Editing a minibinder against an Oceanospirillaceae excisionase

A tryptophan on a helix is the most distinctive residue of this site on the Oceanospirillaceae excisionase, which also includes a loop bearing two isoleucines and a glutamate. The binder was an 80-residue miniprotein.

Target sequence: MTANAIATLLPKWVKTSKYVEISGFSSEALKKKRLSGIWIEGVHWKTGPDKNVYYNWREIDGWVENGYKQAANGH

Starting binder: SAEALQALINRLAEGLETASEKVISRLVAFLKARLPNAKEKSLARRLRNPEGVRNVGTILSPRSVREFAREASEALREDQ

The predicted pose of the binder on its target:
Amino acid sequence: MTANAIATLLPKWVKTSKYVEISGFSSEALKKKRLSGIWIEGVHWKTGPDKNVYYNWREIDGWVENGYKQAANGH
Amino acid sequence: SAEALQALINRLAEGLETASEKVISRLVAFLKARLPNAKEKSLARRLRNPEGVRNVGTILSPRSVREFAREASEALREDQ
């Protein structure tokens, strides 16, 4: 199974508990990134309609890789 | 050059940390036009964080980084 095939199985917005599990970030690290503005609400994370925090894993991967969100495929 | 641009951005990061609300609001509008889904309060928080400004290329294209540096320089200059 390729990395692309695995990526297509994940929803765009991932709840905090699942994102901690799959990403290697602790919940404290995620909170620091939200509160510092390093991750932008509406871009990297959001509060969902159920009041839970969700993360856009594709945007965060872009941030980890090289700092640009620009991708030819819109990812 | 890329080195000169980054040096300018690093200086801007220092200036923006304590900039007036007028300067911050102007730059929030600049960023919101390029990141329409972004919440303004989150953009303001980033602009006052020197690390967030030094790494602005993590949320802007290379062209937009150059435009950001120009806009921020003008905003800080006019606020004096």

All structures and binding effects here were computed, not measured. Each variant was made from the best design so far, the incumbent, and compared with it. Edits always refer to the binder and were carried forward only where stated.

1. R45L and N49S changed a helix 3 arginine lying against target L35, S36 and G37, and a loop asparagine hydrogen-bonded to the target S36 backbone. Predicted affinity was much lower, and no reliable binding mode emerged. Shortening both side chains may have loosened the hold on this helix end.

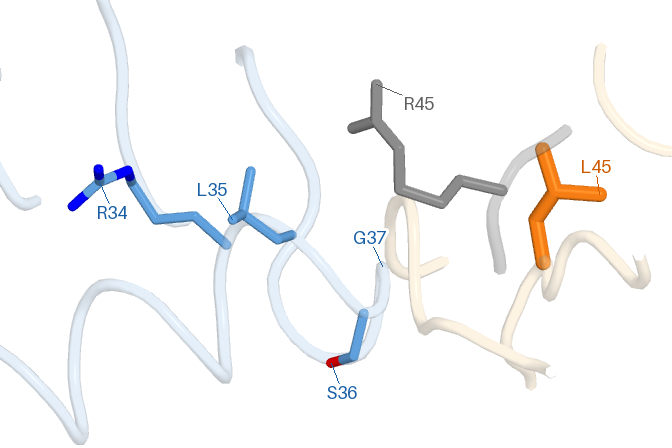
R45L overlaid on the earlier pose near target L35, S36 and G37, with the old side chain gray, the new one orange and target residues blue. In every panel, a dashed line is a polar contact in that particular model; a bond that most other predictions lack is treated as absent in the text.

2. S42F and G57H enlarged two small residues. Binder S42 sat against target I40 and E41 and bonded to the E41 backbone, while binder G57 had no lasting contact. The predicted effect was strongly negative, leaving the binder's placement uncertain. Phenylalanine lacks serine's hydroxyl and probably crowded the target loop.

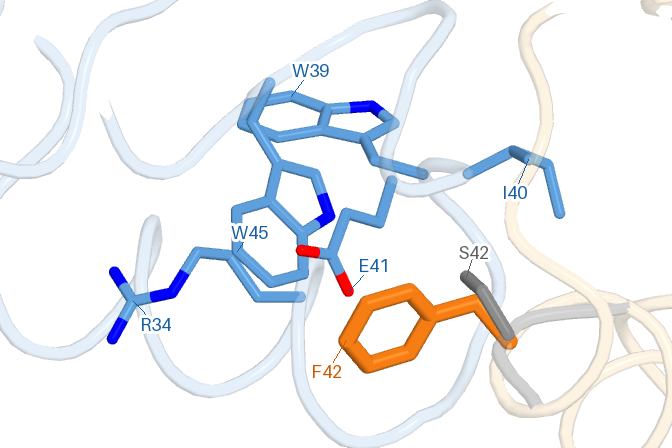
S42F overlaid on the earlier pose beside target W39, I40 and E41.

3. G52P and I59F altered helix 4, where the glycine grazed target I38 and the isoleucine grazed target I40 and H44. The pair was expected to reduce affinity sharply and gave no dependable complex. Proline may have distorted the helix, though the added ring could also be responsible.

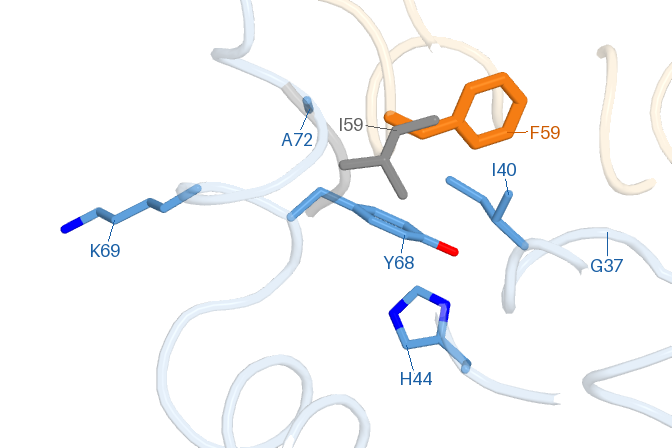
I59F with target I40, H44 and Y68.

4. N37Y and L60I changed two loop residues, the first brushing target E41 and G42, the second without a regular partner. Predicted affinity was lower. Tyrosine made the same faint contacts and isoleucine gained none, so the contacts do not explain the decline.

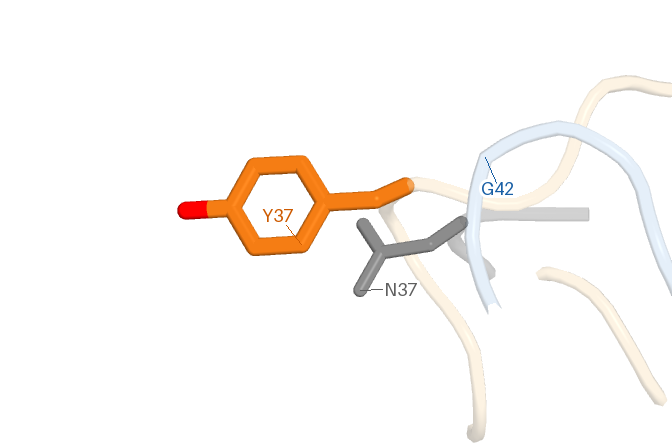
N37Y near target G42.

5. R45E and E51L reversed the charge beside target L35, S36 and G37 and replaced a glutamate resting on target I38. The predicted effect was large and negative, with no trustworthy docking. A carboxylate plausibly suits this spot poorly, since backbone carbonyls tend to be exposed where a helix ends.

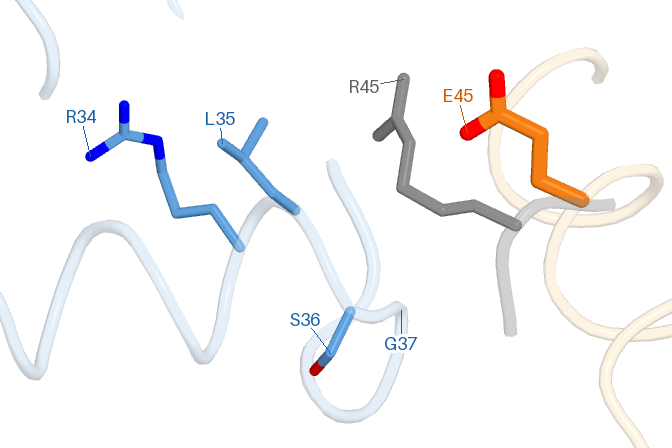
R45E beside target L35, S36 and G37.

6. K39A and R45M removed two positive charges. The lysine lay against target E41 and shared a backbone hydrogen bond with it, while the arginine covered target L35 through G37. Predicted affinity fell. Alanine preserved both E41 interactions, but methionine reached only L35, suggesting that lost coverage or charge mattered.

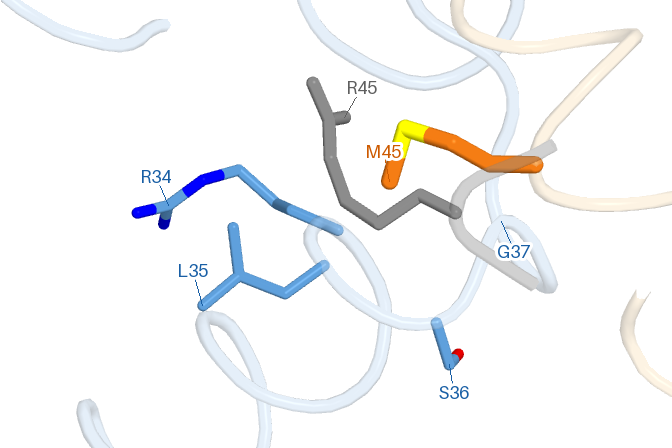
R45M beside target L35, S36 and G37.

7. N37S and R45K replaced the asparagine skimming target E41 and G42 and the arginine over target L35 through G37. Predicted affinity was essentially unchanged, and the incumbent stayed. Serine bonded to the target G42 backbone, while lysine retained target S36 and G37. Another long cation may substitute for arginine, although the new bond could have masked a cost.

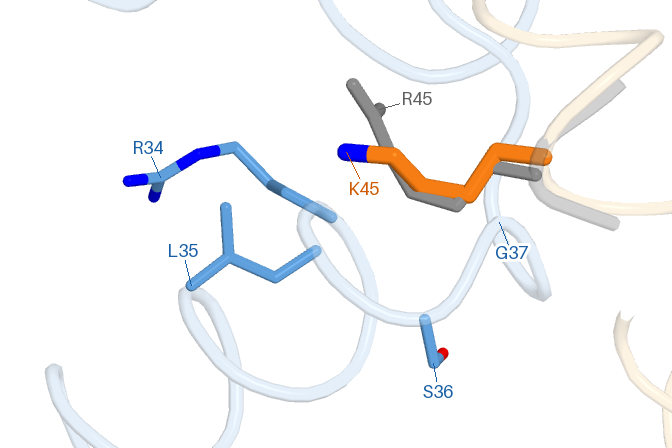
R45K beside target L35, S36 and G37.

8. R45N and S61R shortened that same arginine and introduced another at a loop position with no persistent contact. The predicted effect was negative. Asparagine only brushed target L35 and S36, and the new arginine found no partner. This again suggested that binder position 45 benefited from reach and positive charge.

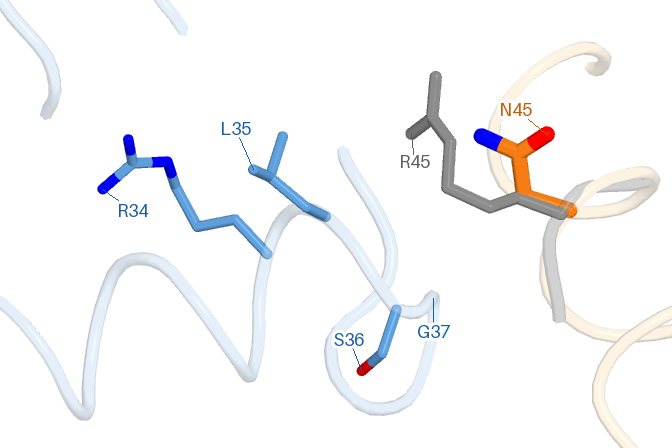
R45N beside target L35, S36 and G37.

9. R46F and G52A both faced the target's isoleucine loop. The arginine contacted target G37, I38 and I40 and bonded to the G37 and I38 backbone, while the glycine scarcely reached I38. Predicted affinity was higher, and this variant became the incumbent. The binder shifted, setting phenylalanine against target G37 and I40 and alanine against I38. Nonpolar packing apparently outweighed the lost hydrogen bonds, though neither edit can be credited alone.

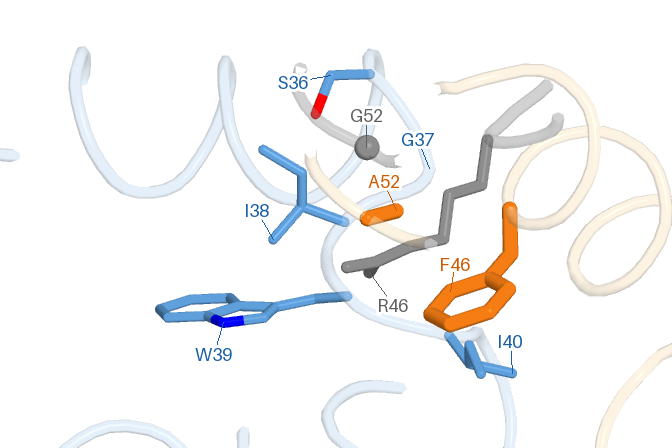
R46F and G52A with target G37, I38 and I40.

10. A52Q and T58L changed the new alanine on target I38 and a helix 4 threonine now resting on target W63 and N66. They were expected to reduce affinity greatly, and the binder could not be placed reliably. Both positions may have had little room for longer side chains.

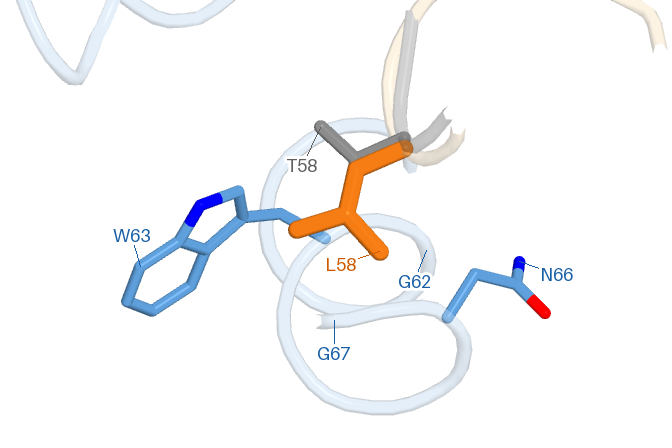
T58L overlaid on the earlier pose near target W63 and N66.

11. S42L and N55S replaced the serine bonded to the target E41 backbone and an asparagine that lay along target G67 and Y68, bonding to the Y68 backbone. Predicted affinity dropped steeply, with no convincing arrangement of the complex. Disturbing polar anchors on separate parts of the site was a likely cause.

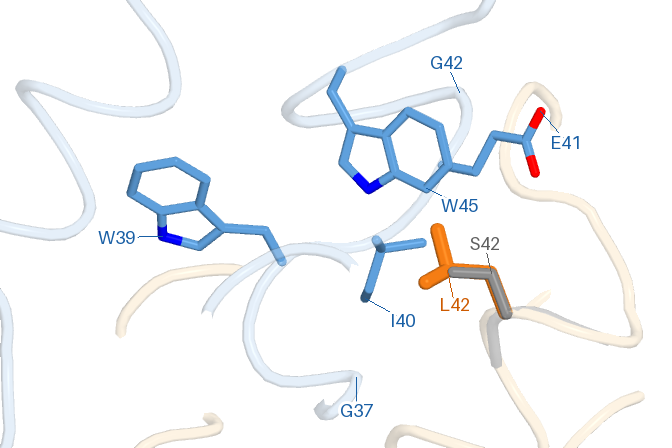
S42L overlaid on the earlier pose beside target I40 and E41.

12. F46Y and T58W added a hydroxyl to the ring on target G37 and I40 and enlarged the residue on target W63 and N66. The predicted effect was strongly negative. The binder moved, with tyrosine meeting target I38 and I40 and tryptophan keeping only W63. Extra bulk may have forced a poorer fit.

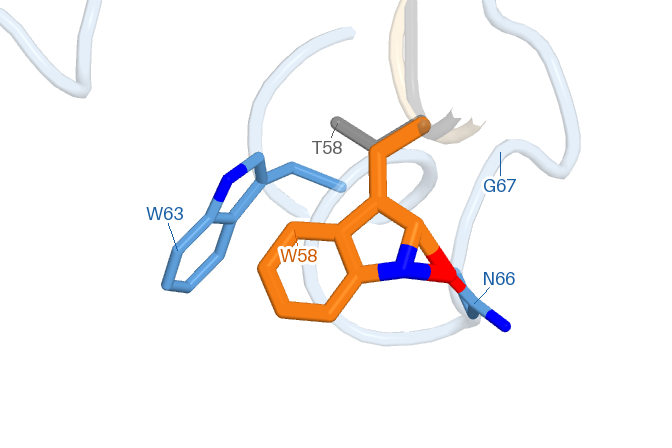
T58W near target W63, N66 and G67, with the old binder overlaid on the new pose.

13. N37H and T58I altered the light contact with target E41 and G42 and the threonine against target W63 and N66. Predicted affinity was lower. Histidine remained peripheral, while isoleucine kept W63 and traded N66 for target G67. Threonine's small size or hydroxyl may matter, as every variant replacing it fared worse.

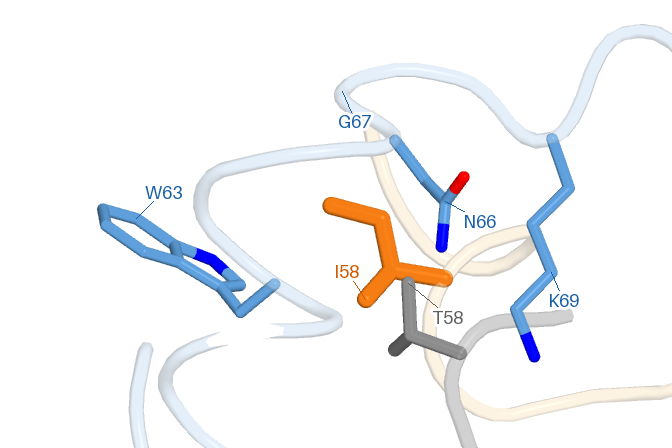
T58I with target W63, N66 and G67.

14. A38L and N49T changed a loop alanine skimming target I40 through V43 and the asparagine bonded to the target S36 backbone. This variant was expected to reduce affinity substantially and yielded no credible binding mode. Leucine may have crowded the loop, or threonine may have been too short to keep the bond.

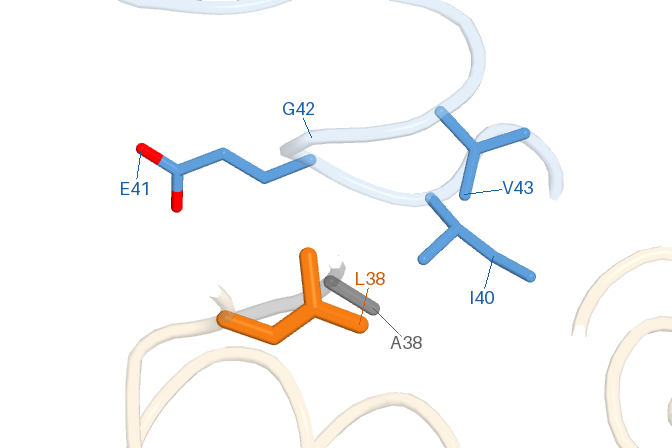
A38L beside target I40, E41, G42 and V43.

15. K39R and S42T were conservative edits to residues bonded to the target E41 backbone, the serine also touching target I40. Predicted affinity was far lower. Both bonds survived and arginine added a salt bridge to E41, but threonine lost I40. Its extra methyl may have spoiled a close fit in a way the salt bridge could not offset.

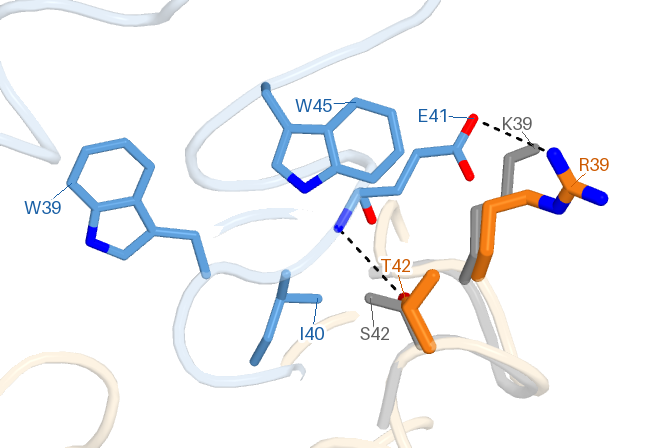
S42T and K39R with target I40 and E41.

16. N37D and R54M replaced the asparagine grazing target E41 and G42 and a helix 4 arginine then lacking a stable partner. The predicted effect was about neutral, so neither was kept. Contacts at both positions were unchanged, while binder I59 lost its contact with target I40, which therefore seemed dispensable.

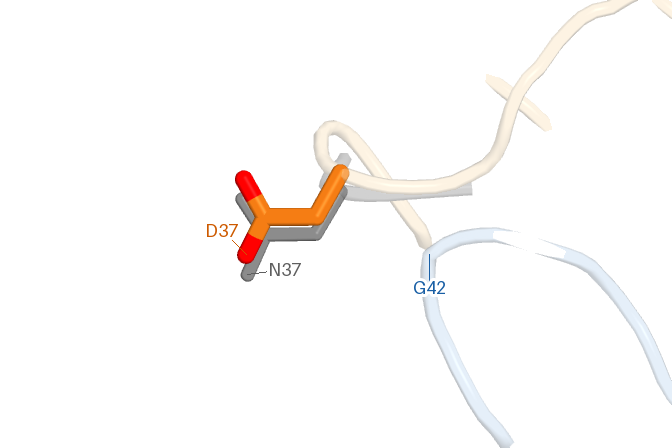
N37D near target G42.

17. E51R and V65S changed the glutamate on target I38 and a helix 5 valine with no sustained target contact. The pair was expected to enhance affinity and joined the incumbent. Neither new residue held a contact, but binder N10 and R54 now lay against target Y68, with N10 hydrogen-bonding to it, while binder I59 left target I40. The benefit was probably indirect and cannot be assigned to either edit.

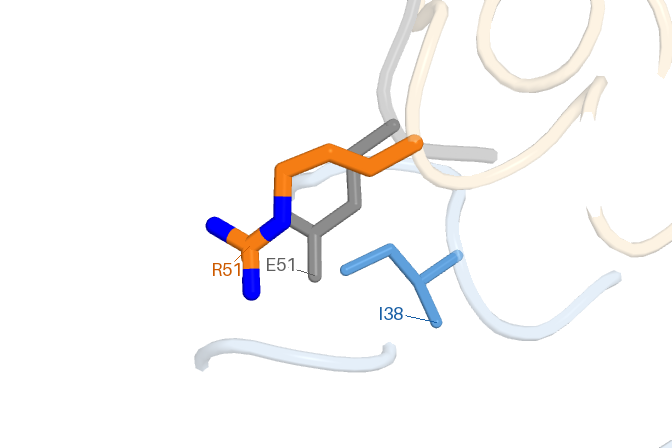
E51R near target I38.

18. N37H and A38Q enlarged neighboring loop residues that lightly touched the target stretch from I40 to V43. The predicted effect was severely negative, and the binding geometry was unresolved. As with A38L, a longer side chain may not have fitted where the two loops approach.

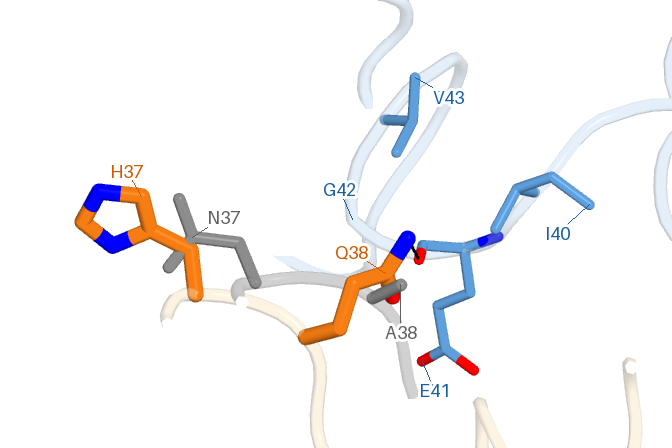
A38Q and N37H beside target I40, E41, G42 and V43.

19. L43F and N55S changed a helix 3 leucine on target I40 and the asparagine touching target W63 and G67 and bonding to the Y68 backbone. Predicted affinity was much lower. Phenylalanine retained I40, and serine kept G67 and the bond but lost W63. Binder Q6 also left target Y68, binder N10 lost its bond to Y68, and binder S42 no longer rested against target E41. The edits seem to have loosened the wider interface.

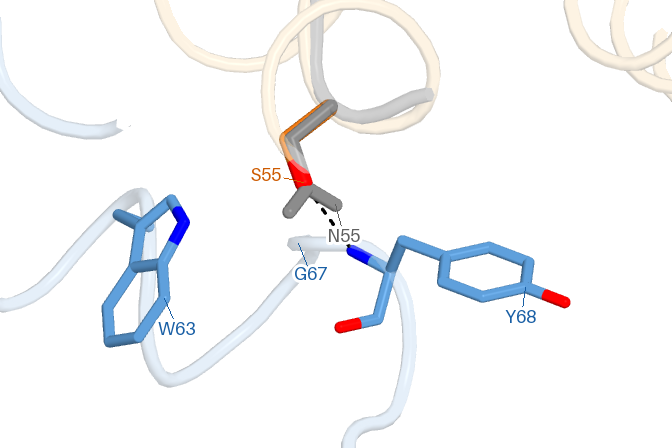
N55S with target W63, G67 and Y68.

The best design was variant 17, carrying R46F, E51R, G52A and V65S. Its interface was modelled with confidence, and its predicted affinity was far higher than that of the starting binder.

Final binder: SAEALQALINRLAEGLETASEKVISRLVAFLKARLPNAKEKSLARFLRNPRAVRNVGTILSPRSSREFAREASEALREDQ

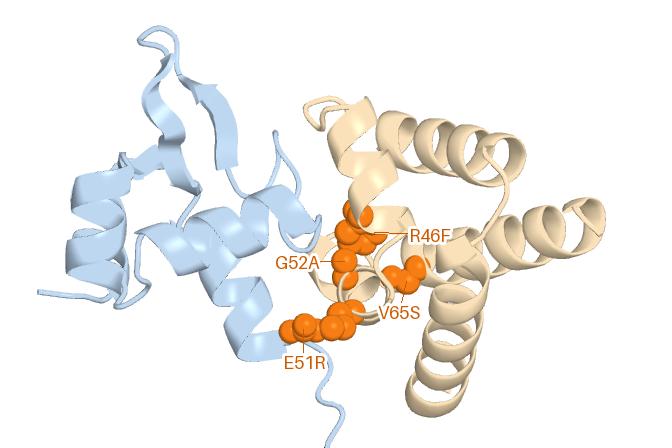
The final complex, with the target pale blue, the binder pale orange and side chains that differ from the start as orange spheres.

Overall, the predictions favored nonpolar cover for the target's isoleucines: binder L43 and F46 on I40, and a small A52 on I38. Around these they favored hydrogen bonds to the target backbone, from the binder K39 main chain and compact S42 to E41, from binder N49 to S36, and from binder N55 to Y68. Target W63 was best served by modest polar residues, binder N55 and T58, while binder Q6, N10 and R54 gathered around target Y68. A long cation looked preferable at binder position 45 in the starting pose, though it was not among the final contacts.

The predictions argued against extra bulk at binder positions 38, 42 and 58, proline or glutamine at 52, and shorter replacements for the asparagines at 49 and 55. Because all edits came in pairs, each of these single-position preferences remains an inference.